The target was a bacterial ATP-binding protein, possibly a single domain of it.

Target sequence: MPMDASEIERRIKAAIPDAEVAIRDLAGDGDHYAATVISEQFRGKSRVQQHQIVYAALQGDMGGALHALALQTSAPE

Starting nanobody binder, numbered sequentially rather than by an antibody scheme: QLQLVESGGGLVQAGGSMRLSCAASRNDDILWMGWHRQAPGKQRELVAKIFQDRPTYADSVKGRFTISRDNTKNTVYLQMNSLKVEDTAVYYCAAREIMEEPTYWGQGTQVTVSS

Modelled complex:
Amino acid sequence: MPMDASEIERRIKAAIPDAEVAIRDLAGDGDHYAATVISEQFRGKSRVQQHQIVYAALQGDMGGALHALALQTSAPE
Amino acid sequence: QLQLVESGGGLVQAGGSMRLSCAASRNDDILWMGWHRQAPGKQRELVAKIFQDRPTYADSVKGRFTISRDNTKNTVYLQMNSLKVEDTAVYYCAAREIMEEPTYWGQGTQVTVSS
Repeated sequence: MPMDASEIERRIKAAIPDAEVAIRDLAGDGDHYAATVISEQFRGKSRVQQHQIVYAALQGDMGGALHALALQTSAPE
Repeated sequence: QLQLVESGGGLVQAGGSMRLSCAASRNDDILWMGWHRQAPGKQRELVAKIFQDRPTYADSVKGRFTISRDNTKNTVYLQMNSLKVEDTAVYYCAAREIMEEPTYWGQGTQVTVSS
């Protein structure tokens, strides 16, 4: 079952409370999303480690959304 | 490439006010815009930013500084009131576009607060 942008953001912020999250619906199709997630928890971690933290936050209810979620992650400036 | 141009710095007496402006070369897909500052011998620090529609402030400036954005002019403003000598620094406009990795920085504008 698809999950909309606001629910994706809500789940990320629940698991990563300091996160600044921006979600874009690619092509407006409700099926492919890009997420930018900024958190101090990402500092010093590899891109793979950072993305795994985000994917773990979405585990369980992310039917098709994990297959269609592009991620950009970073520590804050 | 996104370009940022600061203006409005200068010399001001403690207790005074000053407004900084930063114009961006475009406004679509900007994730956040904001201001950082660097005093001599110190690391650059966040002062204020607008992430999408939400402003955040460093604790040291809360209640004294206000960040705002005019989307029709691609401009962010920093209103600085009740200035203190410790606010003396070079102030850099910064911005990041959504789905882009680099942070873009302006050239910086000097703010000097004299007692």

Every structure and every effect on binding described here was predicted by computation, not measured.

## Trial 1: I98→L and E101→R

Making I98→L and E101→R in CDR3 weakened the modelled interaction, so the starting design remained the template, the best design so far. Binder I98 had rested against target R24, while E101 had only grazed target Q72. The variant could not be placed reliably on the target, leaving it unclear whether the different branching of leucine or the charge reversal mattered more.

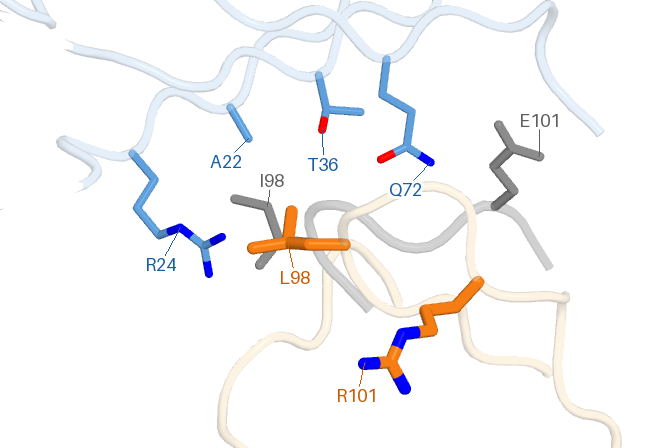
I98→L and E101→R, with old side chains in gray, new ones in orange, and target A22, R24, T36 and Q72 in blue. Each close-up shows one of several predicted models, with close polar atoms joined by dashes; the text counts only contacts that most of the models share.

## Trial 2: D29→W and T103→R

The calculation disfavored D29→W with T103→R, and neither was kept. In CDR1, D29 had formed a salt bridge with target R24, and in CDR3, T103 had hydrogen-bonded to target E77. Tryptophan could not replace that charge pairing, which may have contributed. No dependable structure emerged to show whether the new arginine reached E77.

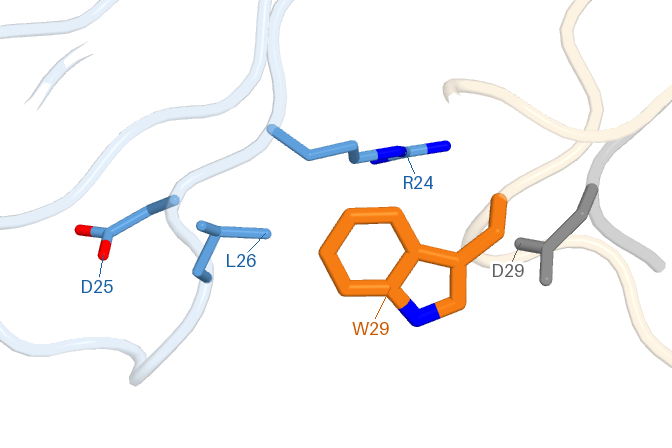
D29→W with target R24, D25 and L26.

## Trial 3: Q52→E and P102→H

With Q52→E and P102→H, the nanobody was predicted to bind better, and this variant became the template. In CDR2, E52 kept the glutamine's contact with target A22 and added a salt bridge to target R24. Glutamate offered nearly the same shape with a charge complementary to the arginine, a plausible source of the gain, though it was not tested alone.

Neither proline nor histidine at binder position 102 touched the target steadily. Nearby in CDR3, however, R96 gained a salt bridge to target E77 and M99 reached target L71, while E100 lost a backbone hydrogen bond to target Q72.

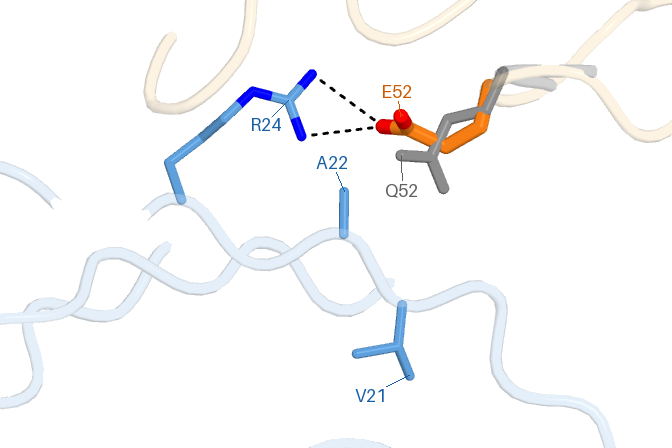
Q52→E with target V21, A22 and R24.

## Trial 4: D29→T and R54→K

D29→T and R54→K were together predicted to be harmful and were dropped. In this template, binder D29 only brushed target R24, while binder R54 formed a salt bridge with target E9 despite lying near the positive target K13. Neither replacement held a steady contact. Lysine kept the charge but perhaps lacked the reach to pair with E9. Elsewhere, binder I30 gained a backbone hydrogen bond to target R24, and binder W32 and T103 no longer lay against target E77.

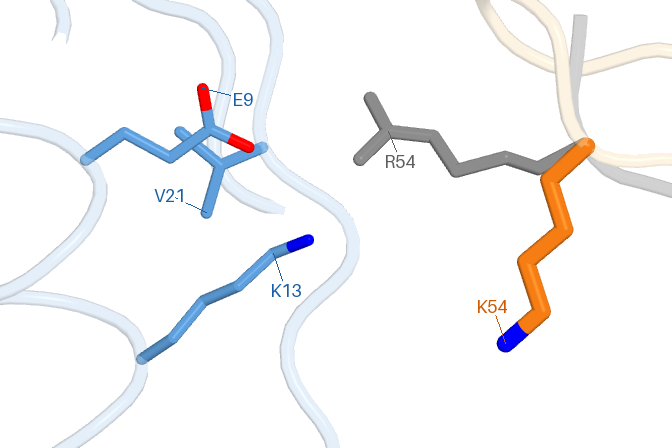
R54→K with target E9, K13 and V21.

## Trial 5: E101→R and T103→N

The modelled interaction got weaker with E101→R and T103→N, so the template stood. Binder R101 lay against target Q72 and hydrogen-bonded to it, where glutamate had hardly made contact, but it also brought positive charge close to target R47. That repulsion may have outweighed the new bond. Binder N103 kept a hydrogen bond to target E77 without threonine's close packing, and binder W32 lost its contact with the same residue.

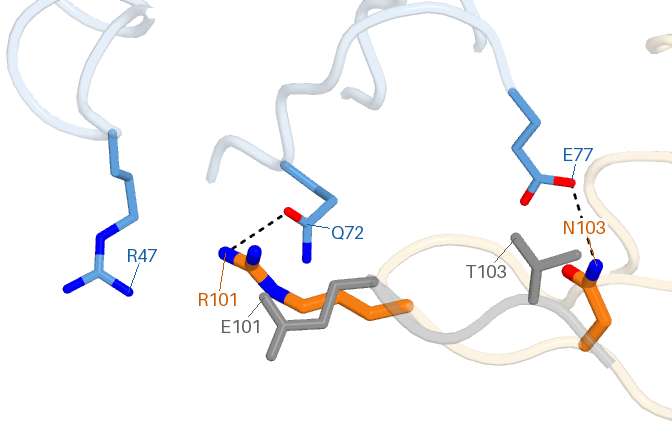
E101→R and T103→N with target R47, Q72 and E77.

## Trial 6: R96→H and M99→Y

A variant carrying R96→H and M99→Y was predicted to bind far worse and was set aside. Binder R96 had hydrogen-bonded to target S74 and paired with target E77. Binder M99 had nestled among target A34, A70, L71 and Q72, with a backbone hydrogen bond to target T36. The new arrangement was uncertain, but histidine probably lacked arginine's reach and charge, and a rigid tyrosine ring may have fitted these strands less well than flexible methionine.

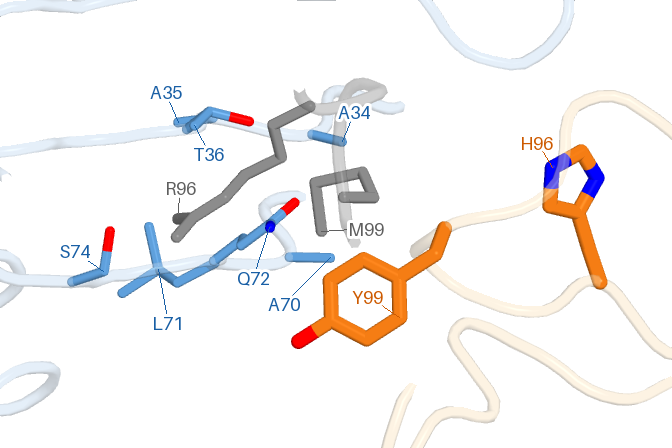
R96→H and M99→Y with target A34, T36, A70, L71, Q72 and S74.

## Trial 7: W32→S and T103→N

The calculation strongly favored W32→S with T103→N, and both were carried into the template. The bulky W32 of CDR1 had leaned on target E77, whereas serine made no lasting contact. Binder N103 lay against E77 as threonine had, now with a hydrogen bond involving the backbone. Binder H102 also settled against E77 and hydrogen-bonded to it, while binder R96 gave up its salt bridge there. Binder D29 gained close contact with target R24.

Removing the large ring may have let CDR3 fit around E77 more closely. T103→N had also been part of the weaker pair in trial 5, which suggested that its value depended on the accompanying substitution.

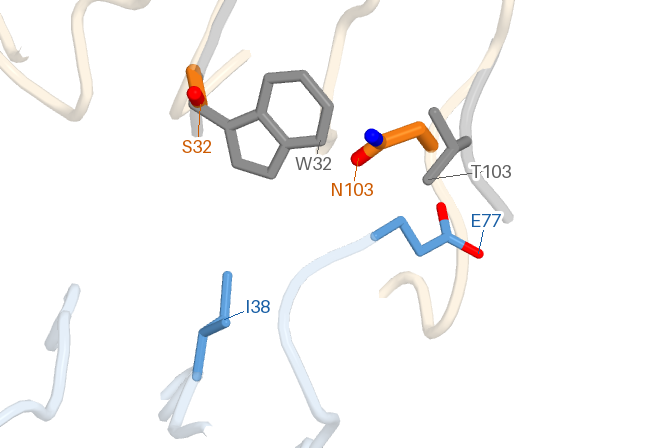
W32→S and T103→N with target I38 and E77.

## Trial 8: L31→Y and F51→D

L31→Y combined with F51→D was predicted to be very harmful, and the template was unchanged. Binder L31 had contacted target A22 and T36, and binder F51 had covered target E20, V21 and A22 along a strand. No trustworthy placement was found for the variant. Aspartate removed a broad nonpolar surface and would have put negative charge near E20, both likely costs, and tyrosine may have been too large at position 31.

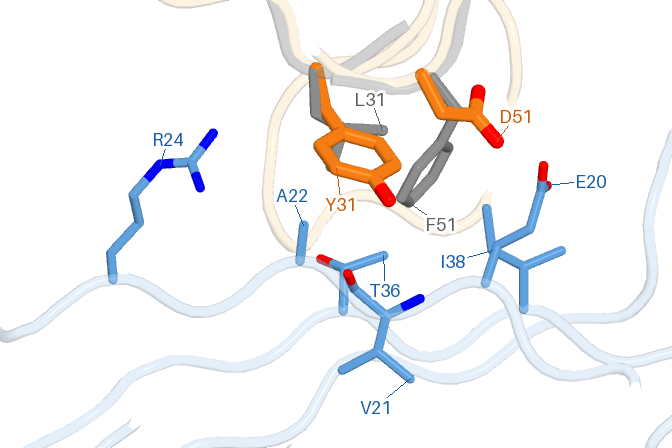
L31→Y and F51→D laid onto the template's pose, with target E20, V21, A22 and T36.

## Trial 9: E100→S and E101→D

After E100→S and E101→D, the modelled interaction was weaker, and the pair was discarded. Both binder positions stayed at the fringe: residue 100 still skimmed target Q72, and residue 101 went from skimming target Q72 and S74 to Q72 and E77. The clearer change was next door, where binder H102 lost its hydrogen bond and packing with target E77. These peripheral residues may therefore have helped position the loop.

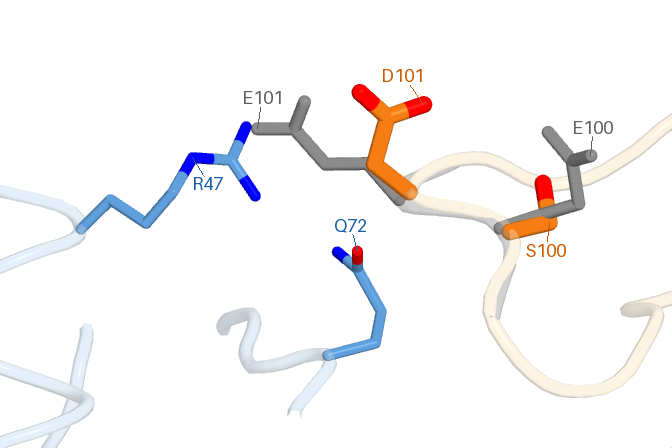
E100→S and E101→D with target R47 and Q72.

## Trial 10: F51→L and M99→V

F51→L and M99→V made the modelled interaction much weaker and were not retained. Binder F51 had spanned target E20 to A22, and binder M99 had reached target A34 and A70 to Q72. The variant's contacts could not be established, but staying hydrophobic was apparently not enough. Leucine lacked the flat aromatic face, and short, branched valine probably could not fill the space that methionine had occupied.

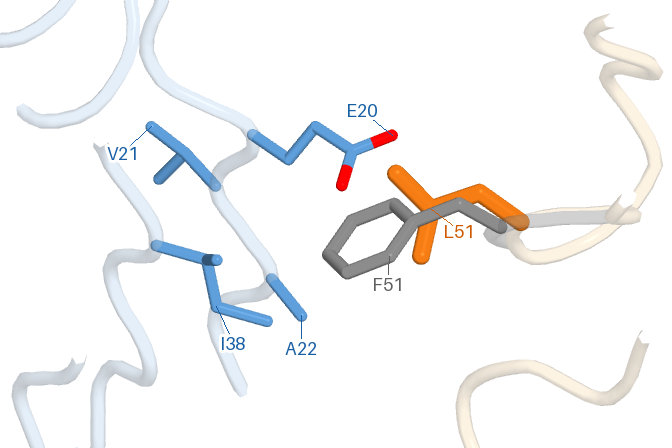
F51→L laid onto the template's pose, with target E20, V21, A22 and I38.

## Trial 11: E101→R and H102→D

The pairing of E101→R with H102→D was strongly disfavored by the calculation, leaving the template in place. Binder R101, like the glutamate before it, made only glancing contact with target Q72. At binder position 102, a histidine hydrogen-bonded to target E77 gave way to a negative charge beside that acid, and binder N103 lost its backbone hydrogen bond there. Repulsion from E77 was a likely cause, and a new contact between binder F51 and target I38 did not compensate.

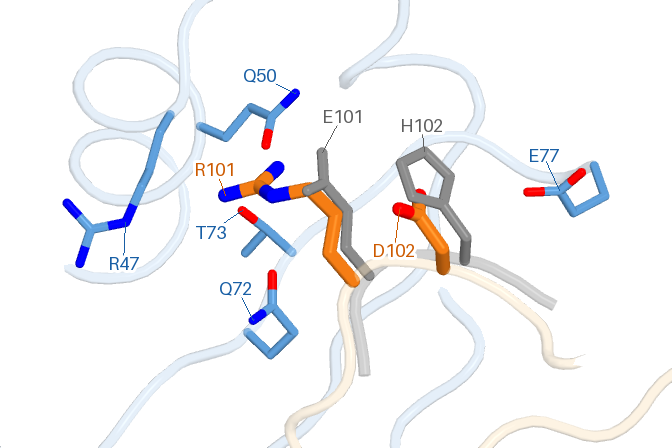
E101→R and H102→D with target R47, Q72 and E77.

## Trial 12: L31→H and R96→K

With L31→H and R96→K, the design was predicted to bind worse, and neither substitution was adopted. Binder H31 touched target A22 and T36 just as leucine had. Binder K96 traded arginine's hydrogen bond to target S74 for a salt bridge to target E77.

Binder I30 gained a backbone hydrogen bond to target R24, and binder F51 and I98 reached target I38 and A34, respectively. However, binder D29 lost its salt bridge and packing with R24, and binder H102 lost its hydrogen bond to E77. The new contacts seemed to be worth less than those they replaced.

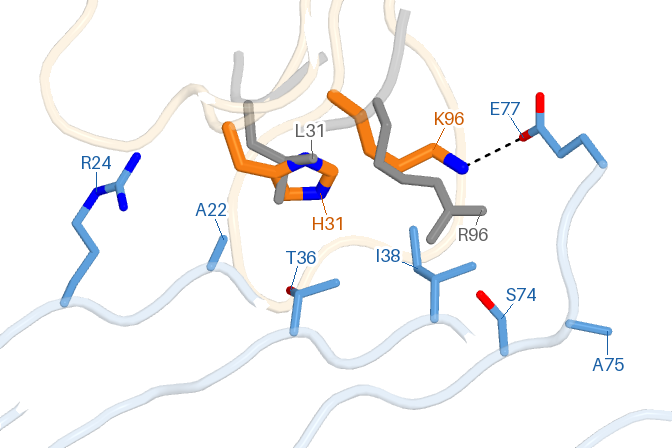
L31→H and R96→K with target A22, R24, T36, S74 and E77.

## Trial 13: F51→H and E52→Y

The adjacent CDR2 substitutions F51→H and E52→Y were predicted to be highly harmful and were rejected. F51 had lain along target E20 to A22, and E52 had touched target A22 while pairing with target R24. Although the model did not settle on a binding geometry, the chemistry suggested costs at both sites: histidine offered a smaller, more polar ring, and tyrosine had no charge for the salt bridge.

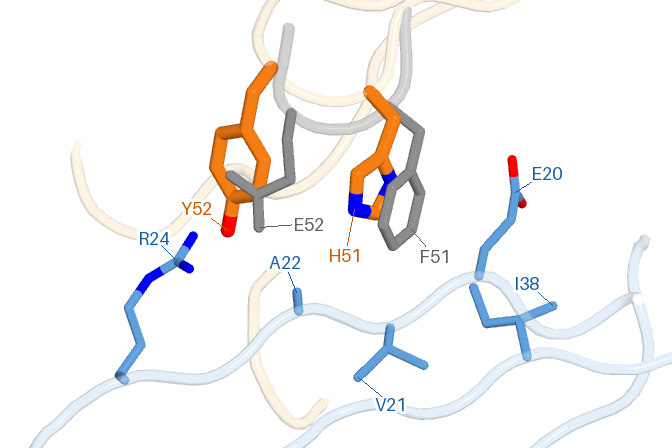
F51→H and E52→Y laid onto the template's pose, with target E20, V21, A22 and R24.

## Trial 14: I98→L and H102→D

I98→L together with H102→D weakened the modelled interaction, so the template was kept. Binder I98 had touched target A22 and R24, but leucine retained only R24, suggesting that the position of the branch mattered. Binder D102 made no stable contact in place of histidine's bond to target E77, and binder N103 again lost its backbone hydrogen bond there. As in trial 11, aspartate appeared to be a poor neighbor for that acidic residue.

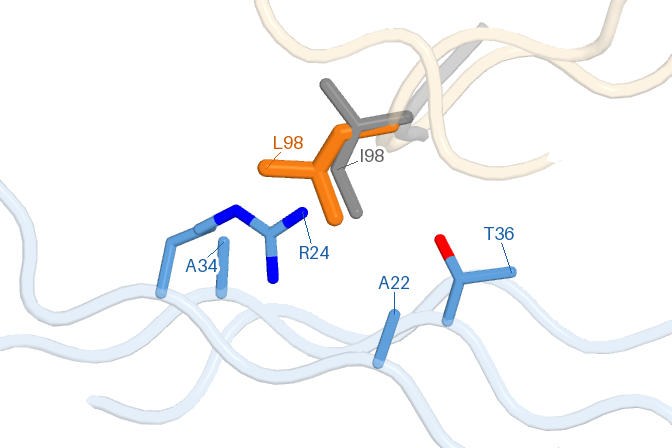
I98→L with target A22, R24, A34 and T36.

## Trial 15: L31→W and E100→H

Predicted binding was far worse with L31→W and E100→H, and both were left out. Leucine at binder position 31 had bridged target A22 and T36, whereas tryptophan lay against target A22 and R24. Binder H100 grazed target Q72 much as glutamate had. The large ring may have fitted poorly or crowded R24, but these modest contact changes did not explain the size of the loss.

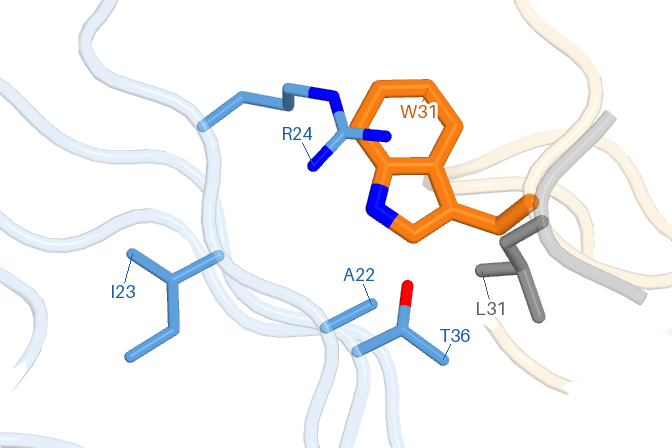
L31→W with target A22, I23, R24 and T36.

## Trial 16: F51→L and E101→R

The calculation heavily disfavored F51→L with E101→R, and the template stayed the same. Binder F51 had covered target E20 to A22, while binder E101 had only brushed target Q72 and S74. The variant's position was too uncertain to assign new contacts. Losing the aromatic face could have contributed, as could positive charge near target R47, which had appeared in trial 5.

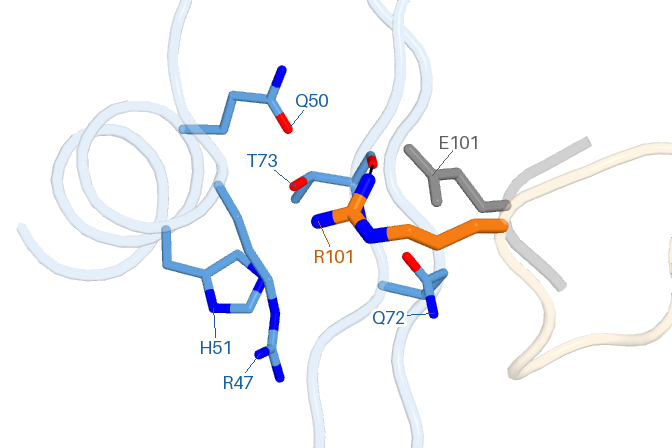
E101→R with target R47, Q50, H51, Q72 and T73.

## Trial 17: R96→I and M99→S

Introducing R96→I and M99→S left the modelled interaction much weaker, and the variant went no further. No reliable complex was obtained. Isoleucine's side chain could not reproduce the hydrogen bond from binder R96 to target S74, and serine was probably too small and polar to replace binder M99 against target A34, A70, L71 and Q72.

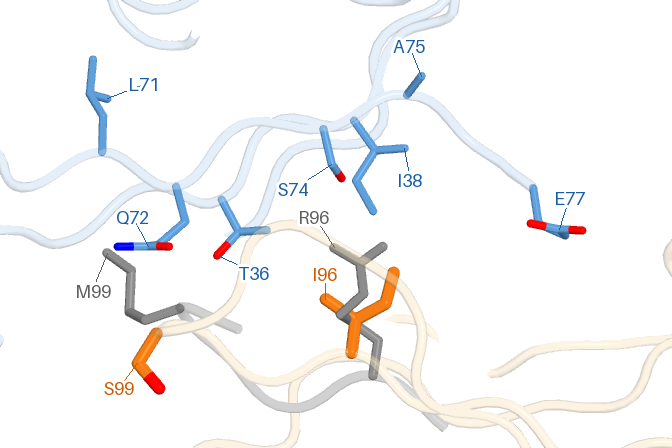
R96→I and M99→S with target T36, L71, Q72, S74 and E77.

## Trial 18: K49→N and F51→H

K49→N and F51→H, both in CDR2, gave a design predicted to bind much worse, which did not replace the template. K49 had formed a salt bridge with target E20, beside the stretch of strand covered by F51. The new contacts were unresolved. A short, neutral asparagine and a more polar ring plausibly removed charge pairing and nonpolar cover from the same patch.

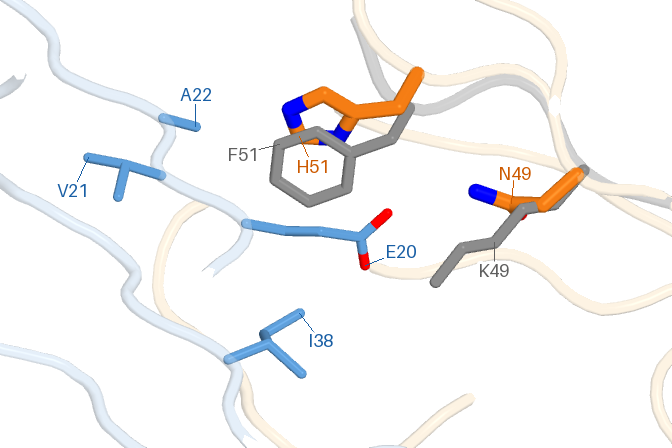
K49→N and F51→H laid onto the template's pose, with target E20, V21, A22 and I38.

## Trial 19: K49→Q and M99→Y

K49→Q with M99→Y was predicted to be very harmful and was not carried forward. The variant could not be positioned with confidence. Glutamine, though longer than asparagine, still lacked the charge that had paired binder K49 with target E20. As in trial 6, tyrosine may have been too wide and rigid for the site of binder M99 against target A34 and A70 to Q72.

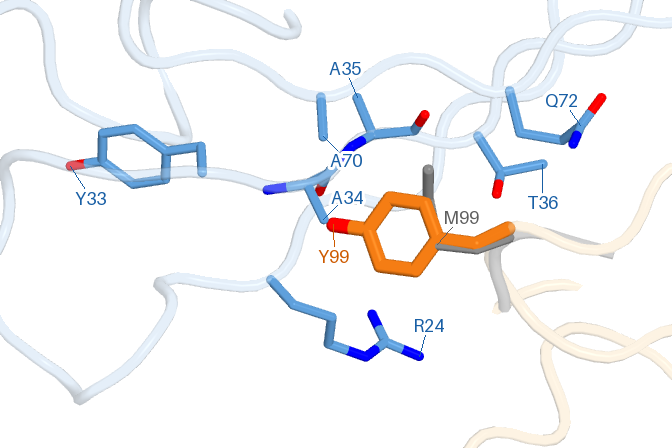
M99→Y laid onto the template's pose, with target A34, T36, A70 and Q72.

## The resulting design

The best design overall was the template from trial 7, carrying W32→S, Q52→E, P102→H and T103→N. It was predicted to bind far better than the starting nanobody, with moderate confidence in the modelled interface.

Final sequence: QLQLVESGGGLVQAGGSMRLSCAASRNDDILSMGWHRQAPGKQRELVAKIFEDRPTYADSVKGRFTISRDNTKNTVYLQMNSLKVEDTAVYYCAAREIMEEHNYWGQGTQVTVSS

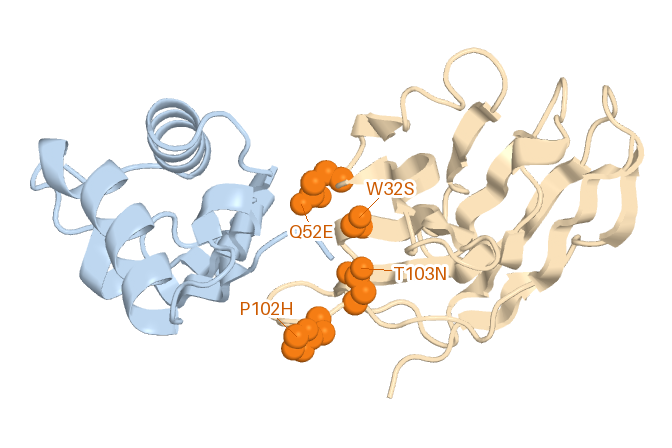
The whole final complex, with the target in pale blue, the binder in pale orange and side chains that differ from the start as orange spheres.

## What the predictions favored

Because substitutions came in pairs, preferences at single positions remained inferences. On the target's strands, the predictions favored nonpolar binder side chains of particular shapes: aromatic F51 over target E20 to A22, long and flexible M99 against target A34 and A70 to Q72, and medium-sized L31 and I98 around target A22. Every variant that replaced F51 or M99 was predicted to bind far worse.

Around that core, the calculation favored complementary polar groups: positive K49 for target E20, acidic D29 and E52 for target R24, and R96 as a hydrogen-bond donor to target S74. Target E77 was best served by binder H102 and N103, with a small serine at binder position 32.

The predictions argued against acids at binder positions 51 and 102, rings at 31 and 99, neutral residues at 49, and arginine at 101, near target R47. They also disfavored pairs containing seemingly conservative swaps, such as leucine at 51 or 98 and lysine at 54 or 96, suggesting that this target required matching shape and reach as well as charge and polarity.